Engineer: This site on ribosome-binding factor A from Chloroflexota sets hydrophobic side chains among acidic and polar ones, so a binder has to cover the former without stranding the latter.

The target is: MDDLRFLKVNSLIKQELSNIIENEISDPRVNTIVTIQKIKSSKDFSVIKIYVSLLCDDNEVKSVYKGLKSSEGYVRKLLQLAIKNIRFGKLSFQIDSTPKNVLGVSKLLDSINN

The starting nanobody is: QVQLQQSGGGLVQAGGSLRLSCAASGRTLSNRVVGWFRQAPGKEREFVGGIRWGSGRTTYADSVRGRFTISRDDAKATVYLQMNSLKPEDTAVYYCATEGAFATLSLSEWNGIWGQGTQVTVSS

In silico complex, binder last:
């Protein structure tokens, strides 16, 4: 698959996964807003890593993540139904946690207040 | 880039209501997530609630669920936080922010935009 087609397929995957995650996950632990930040896929789509952020309290992150992990097979099935001309392998949810600069975030908020 | 201007707030008696506004300018909010946070004196910032602009889907922290409601006005590019049944424990500076600024959820902190903050004081 050439590079332009690969990028177009990844964009379509991100769009379809965003819809599936927002509307189709029934696990009650996934009770918050989930945003796909990026997707990293192998060239043959045998592995697709889905980096997400969660809008919830810190104490809910682990529970929401477990709900997402348990839904991976179902989400893969729905993605495969939505995009029939490509064979997808394993989907894996990741919390995309750039190491927090807690001081940096606090300083930004302090400067806004001043 | 998006800029967030907050308004509303002030002093209210316990049991009262206030509505905070968070108006976006510059670019549209489109599929962005807008969050509300608050920080009481001497405490760490805590999550209050949020909304995905495109879908209107909302979520709330347990401490405010049932009392606070988040809505949007597309024409004004504004997110509202309606606060009902206010308690002295709700006293804080309230901030709105767009995704990318949330400490627990951000993958890129530089993409985050925060409002300037609005004081809410709930007296007994």
């Amino acid at each position: 698959m050439d590079d332009l087609r690969f990028l177009k397929v990844n964009s379509l995957i991100k769009q379809e996964l965003s819809n599936i995650i927002e509307n189709e996950i029934s696990d009650p632990r996934v009770n918050t807003i989930v945003t796909i930040q990026k997707i990293k896929s192998s060239k043959d789509f045998s592995v697709i890593k889905i980096y997400v952020s969660l809008l919830c309290d810190d104490n809910e992150v682990k529970s929401v993540y477990k709900g997402l992990k348990s839904s991976e097979g179902y989400v893969r099935k729905l993605l495969q139904l939505a995009i029939k001309n490509i064979r997808f392998g394993k989907l894996s949810f990741q919390i995309d946690s750039t190491p927090k600069n807690v001081l940096g975030v606090s300083k930004l908020l302090d400067s806004i207040n001043n | 880039q998006v800029q967030l201007q907050q308004s509303g707030g002030g002093l209210v008696q316990a049991g009262g209501s206030l509505r905070l506004s968070c108006a976006a300018s510059g670019r549209t909010l489109s599929n962005r997530v807008v969050g509300w946070f608050r920080q009481a004196p001497g405490k760490e910032r805590e999550f209050v609630g949020g909304i995905r602009w495109g879908s209107g889907r909302t979520t709330y922290a347990d401490s405010v669920r049932g009392r606070f409601t988040i809505s949007r006005d597309d024409a004004k590019a504004t997110v509202y936080l309606q606060m009902n049944s206010l308690k002295p424990e709700d006293t804080a500076v309230y901030y709105c922010a767009t995704e990318g600024a949330f400490a627990t959820l951000s993958l890129s902190e530089w993409n985050g935009i925060w409002g300037q903050g609005t004081q809410v004081t709930v007296s007994s």

Analyst: The structures and binding effects that follow may be plausible, but they are computed, not measured. With each chain numbered sequentially, the binder's V33, R52 and T59 surround target I33, while its F47 and F102 rest on target L55.

Engineer: What does T59N do in the binder's CDR2?

Analyst: Predicted affinity falls sharply. T59 lies against target I33 and L55, and the variant cannot be placed reliably. Asparagine may be too large or too polar for that spot.

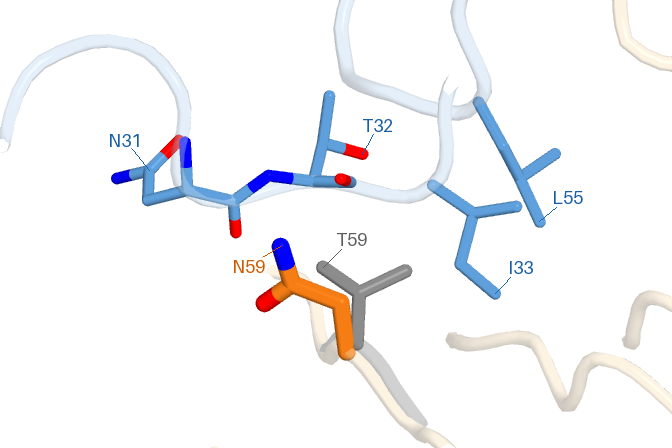
T59N laid onto the earlier pose near target N31, T32, I33 and L55, with the old side chain gray, the new one orange and target residues blue. The close-ups each come from a single predicted structure, whose polar contacts are dashed; the text goes by what most predictions agree on, which may be fewer bonds.

Engineer: And V33I, in CDR1?

Analyst: That is a predicted loss. V33 touches target I33, and the new contacts are uncertain. Isoleucine is also hydrophobic and beta-branched, so its extra carbon may cause crowding.

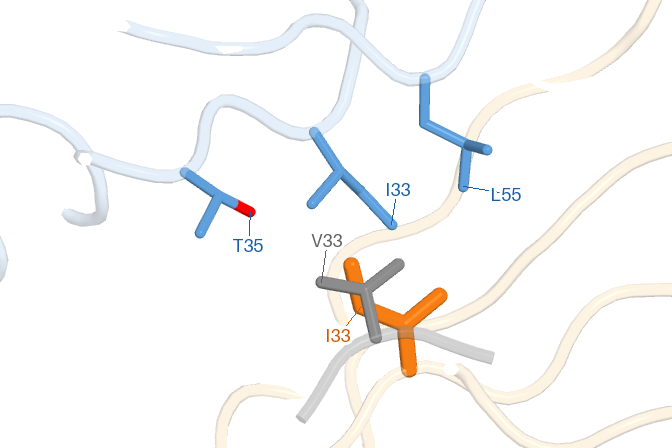
V33I beside target I33, T35 and L55.

Engineer: How does E99N fare in CDR3?

Analyst: Predicted binding is greatly reduced. E99 leans on target T35 and hydrogen-bonds to target Q37. A shorter, neutral side chain might not reach them, though there is no dependable pose to confirm it.

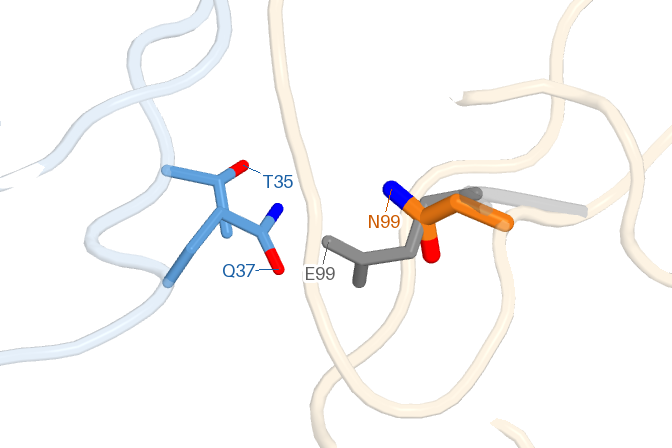
E99N laid onto the earlier pose, with target T35 and Q37.

Engineer: What about T59I?

Analyst: It brings a large predicted loss, with no clear binding arrangement. Isoleucine would seem to suit target I33 and L55, but it fares badly just as polar asparagine does, which points to size as the shared problem.

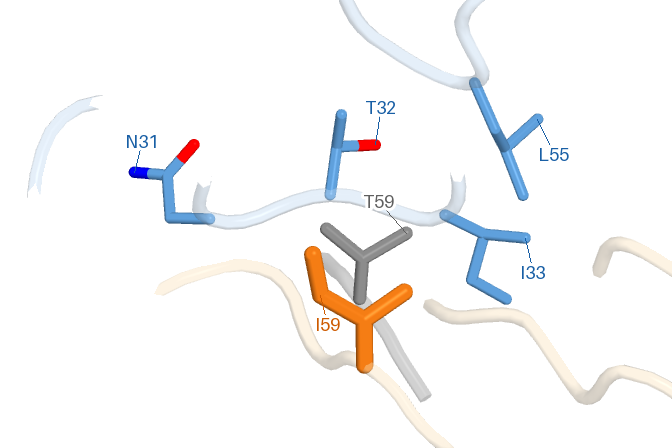
T59I among target N31, T32, I33 and L55.

Engineer: What happens with V33L?

Analyst: Predicted affinity falls steeply, and leucine's placement is unresolved. It is larger than valine and branches farther out, which could spoil the fit against target I33 more than isoleucine does.

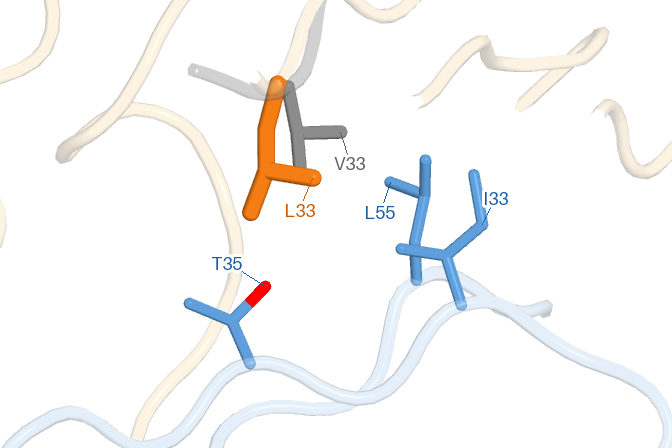
V33L laid onto the earlier pose, with target I33, T35 and L55.

Engineer: And A103E, in CDR3?

Analyst: Predicted binding is reduced. A103 has no consistent partner on the target and the variant has no reliable pose, so contacts do not explain the cost of this added bulk and charge.

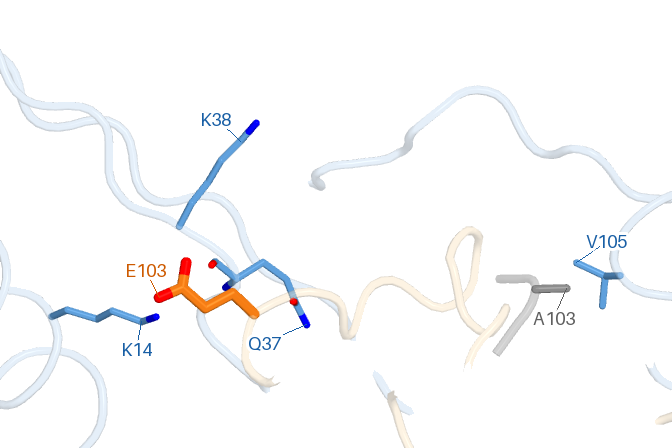
A103E laid onto the earlier pose, with target K14, Q37, K38 and V105.

Engineer: What does T104G do next door?

Analyst: Predicted affinity falls. T104 makes no lasting target contact, and the variant's pose is uncertain. Glycine could loosen the loop, but that is conjecture.

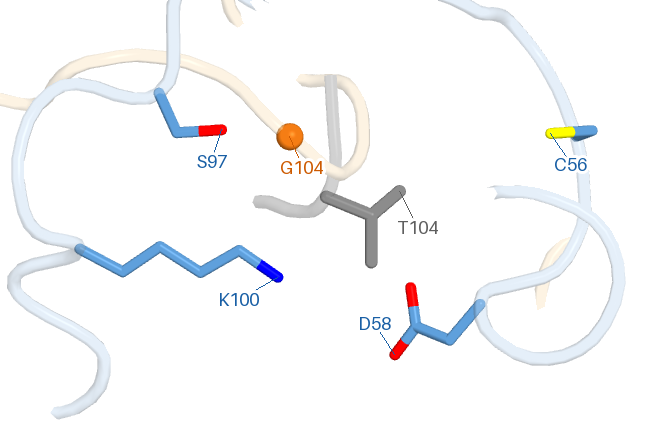
T104G laid onto the earlier pose, with target C56, D58, S97 and K100.

Engineer: How about T59A?

Analyst: This is a predicted gain, and the variant becomes the baseline. The binder shifts, with alanine against target T32 and I33 where threonine meets I33 and L55. Binder R57 gains contact with target I33 as R52 loses it; binder F47 leaves target D57, and E99 loses its hydrogen bond to target Q37. A smaller side chain plausibly lets CDR2 settle well enough to outweigh those losses.

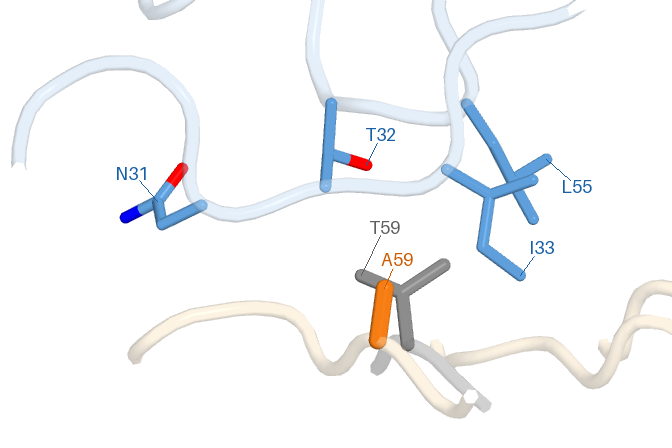
T59A with target N31, T32, I33 and L55.

Engineer: With A59 carried forward, what does E99L do?

Analyst: There is a large predicted loss. E99 only grazes target T35 in this baseline, and the leucine variant has no trustworthy pose, so the contacts leave the size of the effect unexplained.

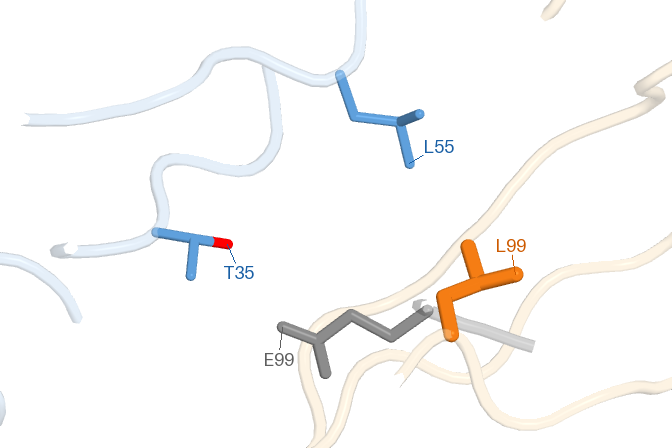
E99L near target T35 and L55.

Engineer: And A59S?

Analyst: Predicted binding is essentially unchanged, so A59 stays. Serine keeps the contact with target I33 and hydrogen-bonds to target T32 and the L55 backbone, while binder F47 reaches target P99. Those bonds may only repay the cost of taking a hydroxyl out of water. Across this position's variants, smallness seems to matter more than polarity.

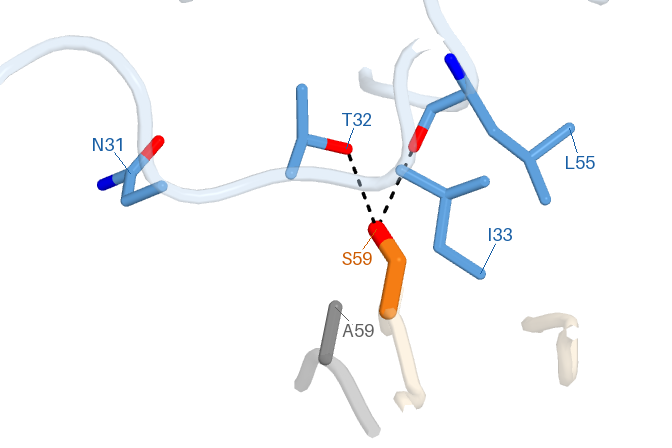
A59S with target N31, T32, I33 and L55.

Engineer: What comes of G50K, in CDR2?

Analyst: Predicted affinity falls a long way. G50 just brushes target I33 and L55. The variant cannot be positioned with confidence, but a long, charged lysine probably finds neither room nor a partner beside those hydrophobic residues.

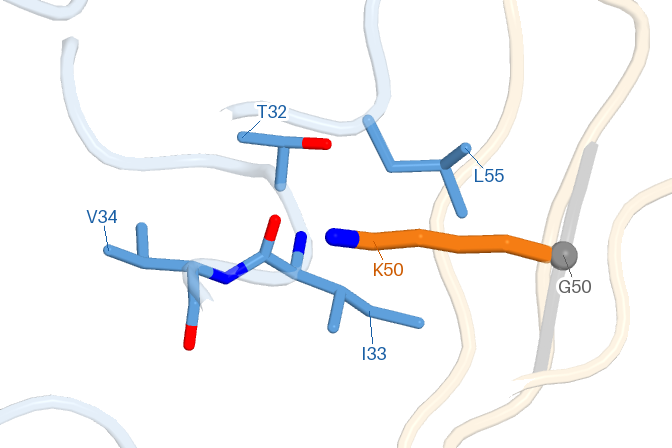
G50K laid onto the earlier pose, with target T32, I33, V34 and L55.

Engineer: And R57I, in the same loop?

Analyst: Predicted binding is strongly reduced. R57 hydrogen-bonds to the target backbone at E22 and T32 and lies along target E22 and I33. Isoleucine keeps only the packing against E22, the pose shifts, and binder A59 loses target I33. Arginine's reach and hydrogen-bond donors appear to anchor the loop, and an isoleucine side chain offers neither.

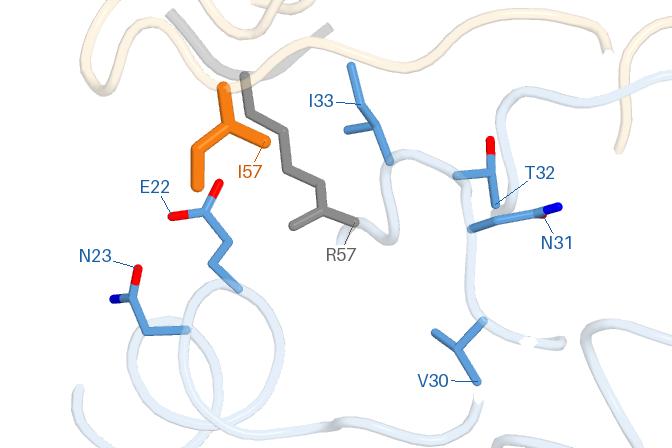
R57I with target E22, N23, V30, N31, T32 and I33.

Engineer: How does V33T compare with the baseline?

Analyst: It gives a large predicted loss and no settled pose. Threonine has nearly valine's shape but swaps a methyl for a hydroxyl, a poor match for target I33. Taken with the isoleucine and leucine variants, this suggests that both size and hydrophobicity count.

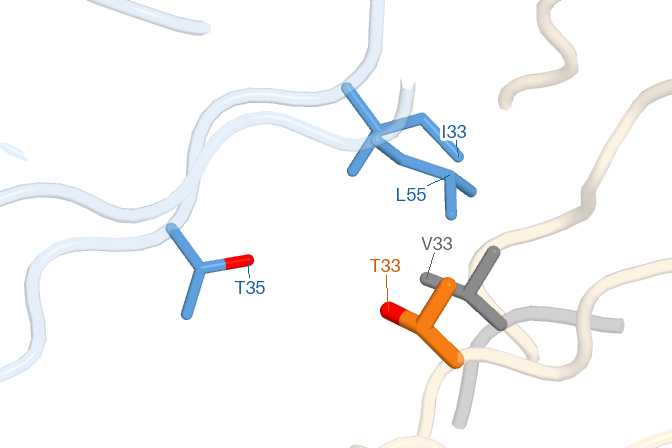
V33T beside target I33, T35 and L55.

Engineer: What about E99G?

Analyst: Predicted affinity falls heavily. Losing a faint touch on target T35 hardly accounts for that, and the new arrangement is unclear. Since asparagine, leucine and glycine all fare badly, glutamate may help hold CDR3 in shape.

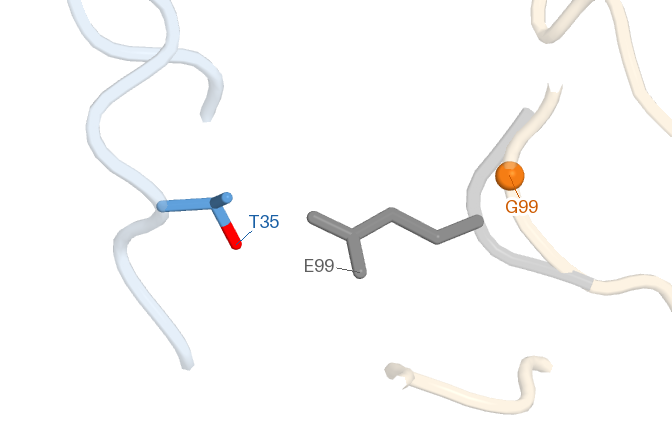
E99G laid onto the earlier pose, with target T35.

Engineer: What does T58W do in CDR2?

Analyst: The predicted loss is large. T58 only skims target I33, and no reliable pose emerges for the variant. Tryptophan's bulk might disturb its binder neighbours R57 and A59.

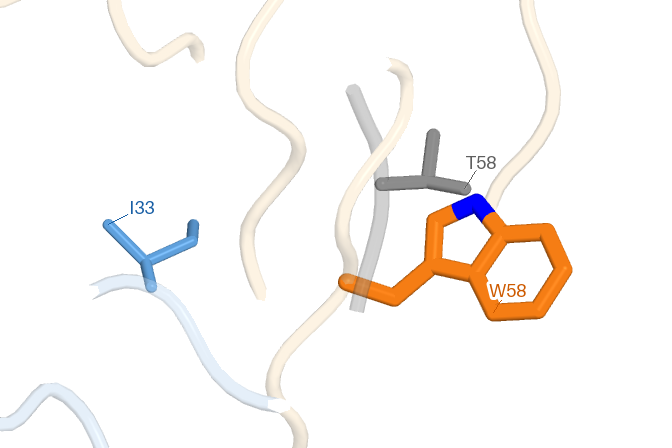
T58W near target I33.

Engineer: And A101N, in CDR3?

Analyst: Predicted binding is reduced. Neither side chain has a steady hold on the target, but the binder moves and its F102 leaves target L55. Binder R52 gains contact with target I33, and R57 a hydrogen bond to the target's V30 backbone. The effect looks indirect, with the lost hydrophobic packing perhaps outweighing those additions.

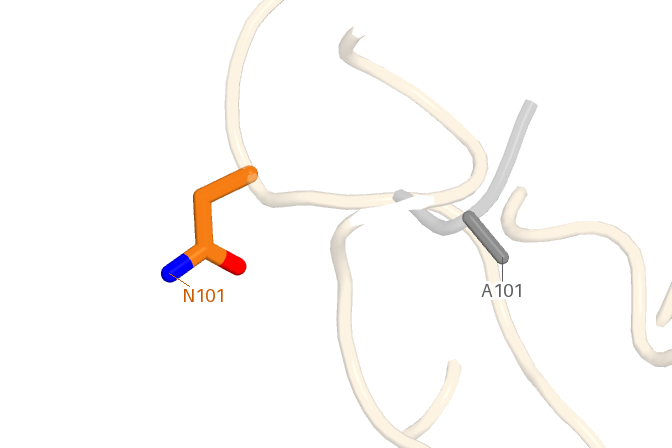
A101N with the old binder laid onto the new pose and no target residue close enough to draw.

Engineer: What happens with R52Y, in CDR2?

Analyst: Predicted affinity rises sharply, making this variant the baseline. R52 forms a salt bridge with target E22 and hydrogen-bonds to target T35 and the V34 backbone. Tyrosine keeps only the backbone bond, but packs against target E22 and I33. In the shifted pose, binder R32 takes over the salt bridge and touches target S18, binder V33 reaches target T35, and binder R57 comes off target I33. The likely benefit is aromatic packing gained while E22 still has a charged partner.

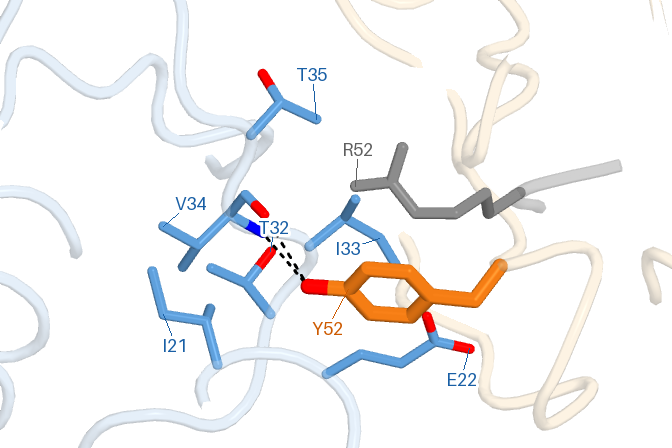
R52Y with target I21, E22, T32, I33, V34 and T35.

Engineer: Which design is best overall?

Analyst: The one carrying T59A and R52Y, a large predicted gain over the start with a confidently modelled interface.

Its sequence is: QVQLQQSGGGLVQAGGSLRLSCAASGRTLSNRVVGWFRQAPGKEREFVGGIYWGSGRTAYADSVRGRFTISRDDAKATVYLQMNSLKPEDTAVYYCATEGAFATLSLSEWNGIWGQGTQVTVSS

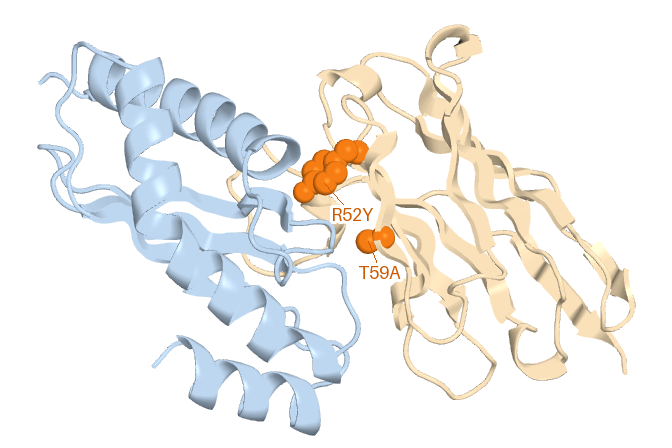
The final complex, with the target pale blue, the binder pale orange and the changed side chains A59 and Y52 as orange spheres.

Engineer: So what does this target want from a binder?

Analyst: The predictions favor a close fit around target I33, made by valine at binder position 33, tyrosine at 52 and a small alanine or serine at 59. Binder F47 and F102 cover target L55 with aromatic rings. Target E22 takes polar partners: a salt bridge from binder R32, hydrogen bonding from S55, and a bond to its backbone from the long side chain of R57.

They also favor keeping the binder's E99, A101, A103 and T104, although direct contacts explain little of that preference. They weigh against larger residues at 59, extra bulk or polarity at 33, lysine at 50, isoleucine at 57 and tryptophan at 58.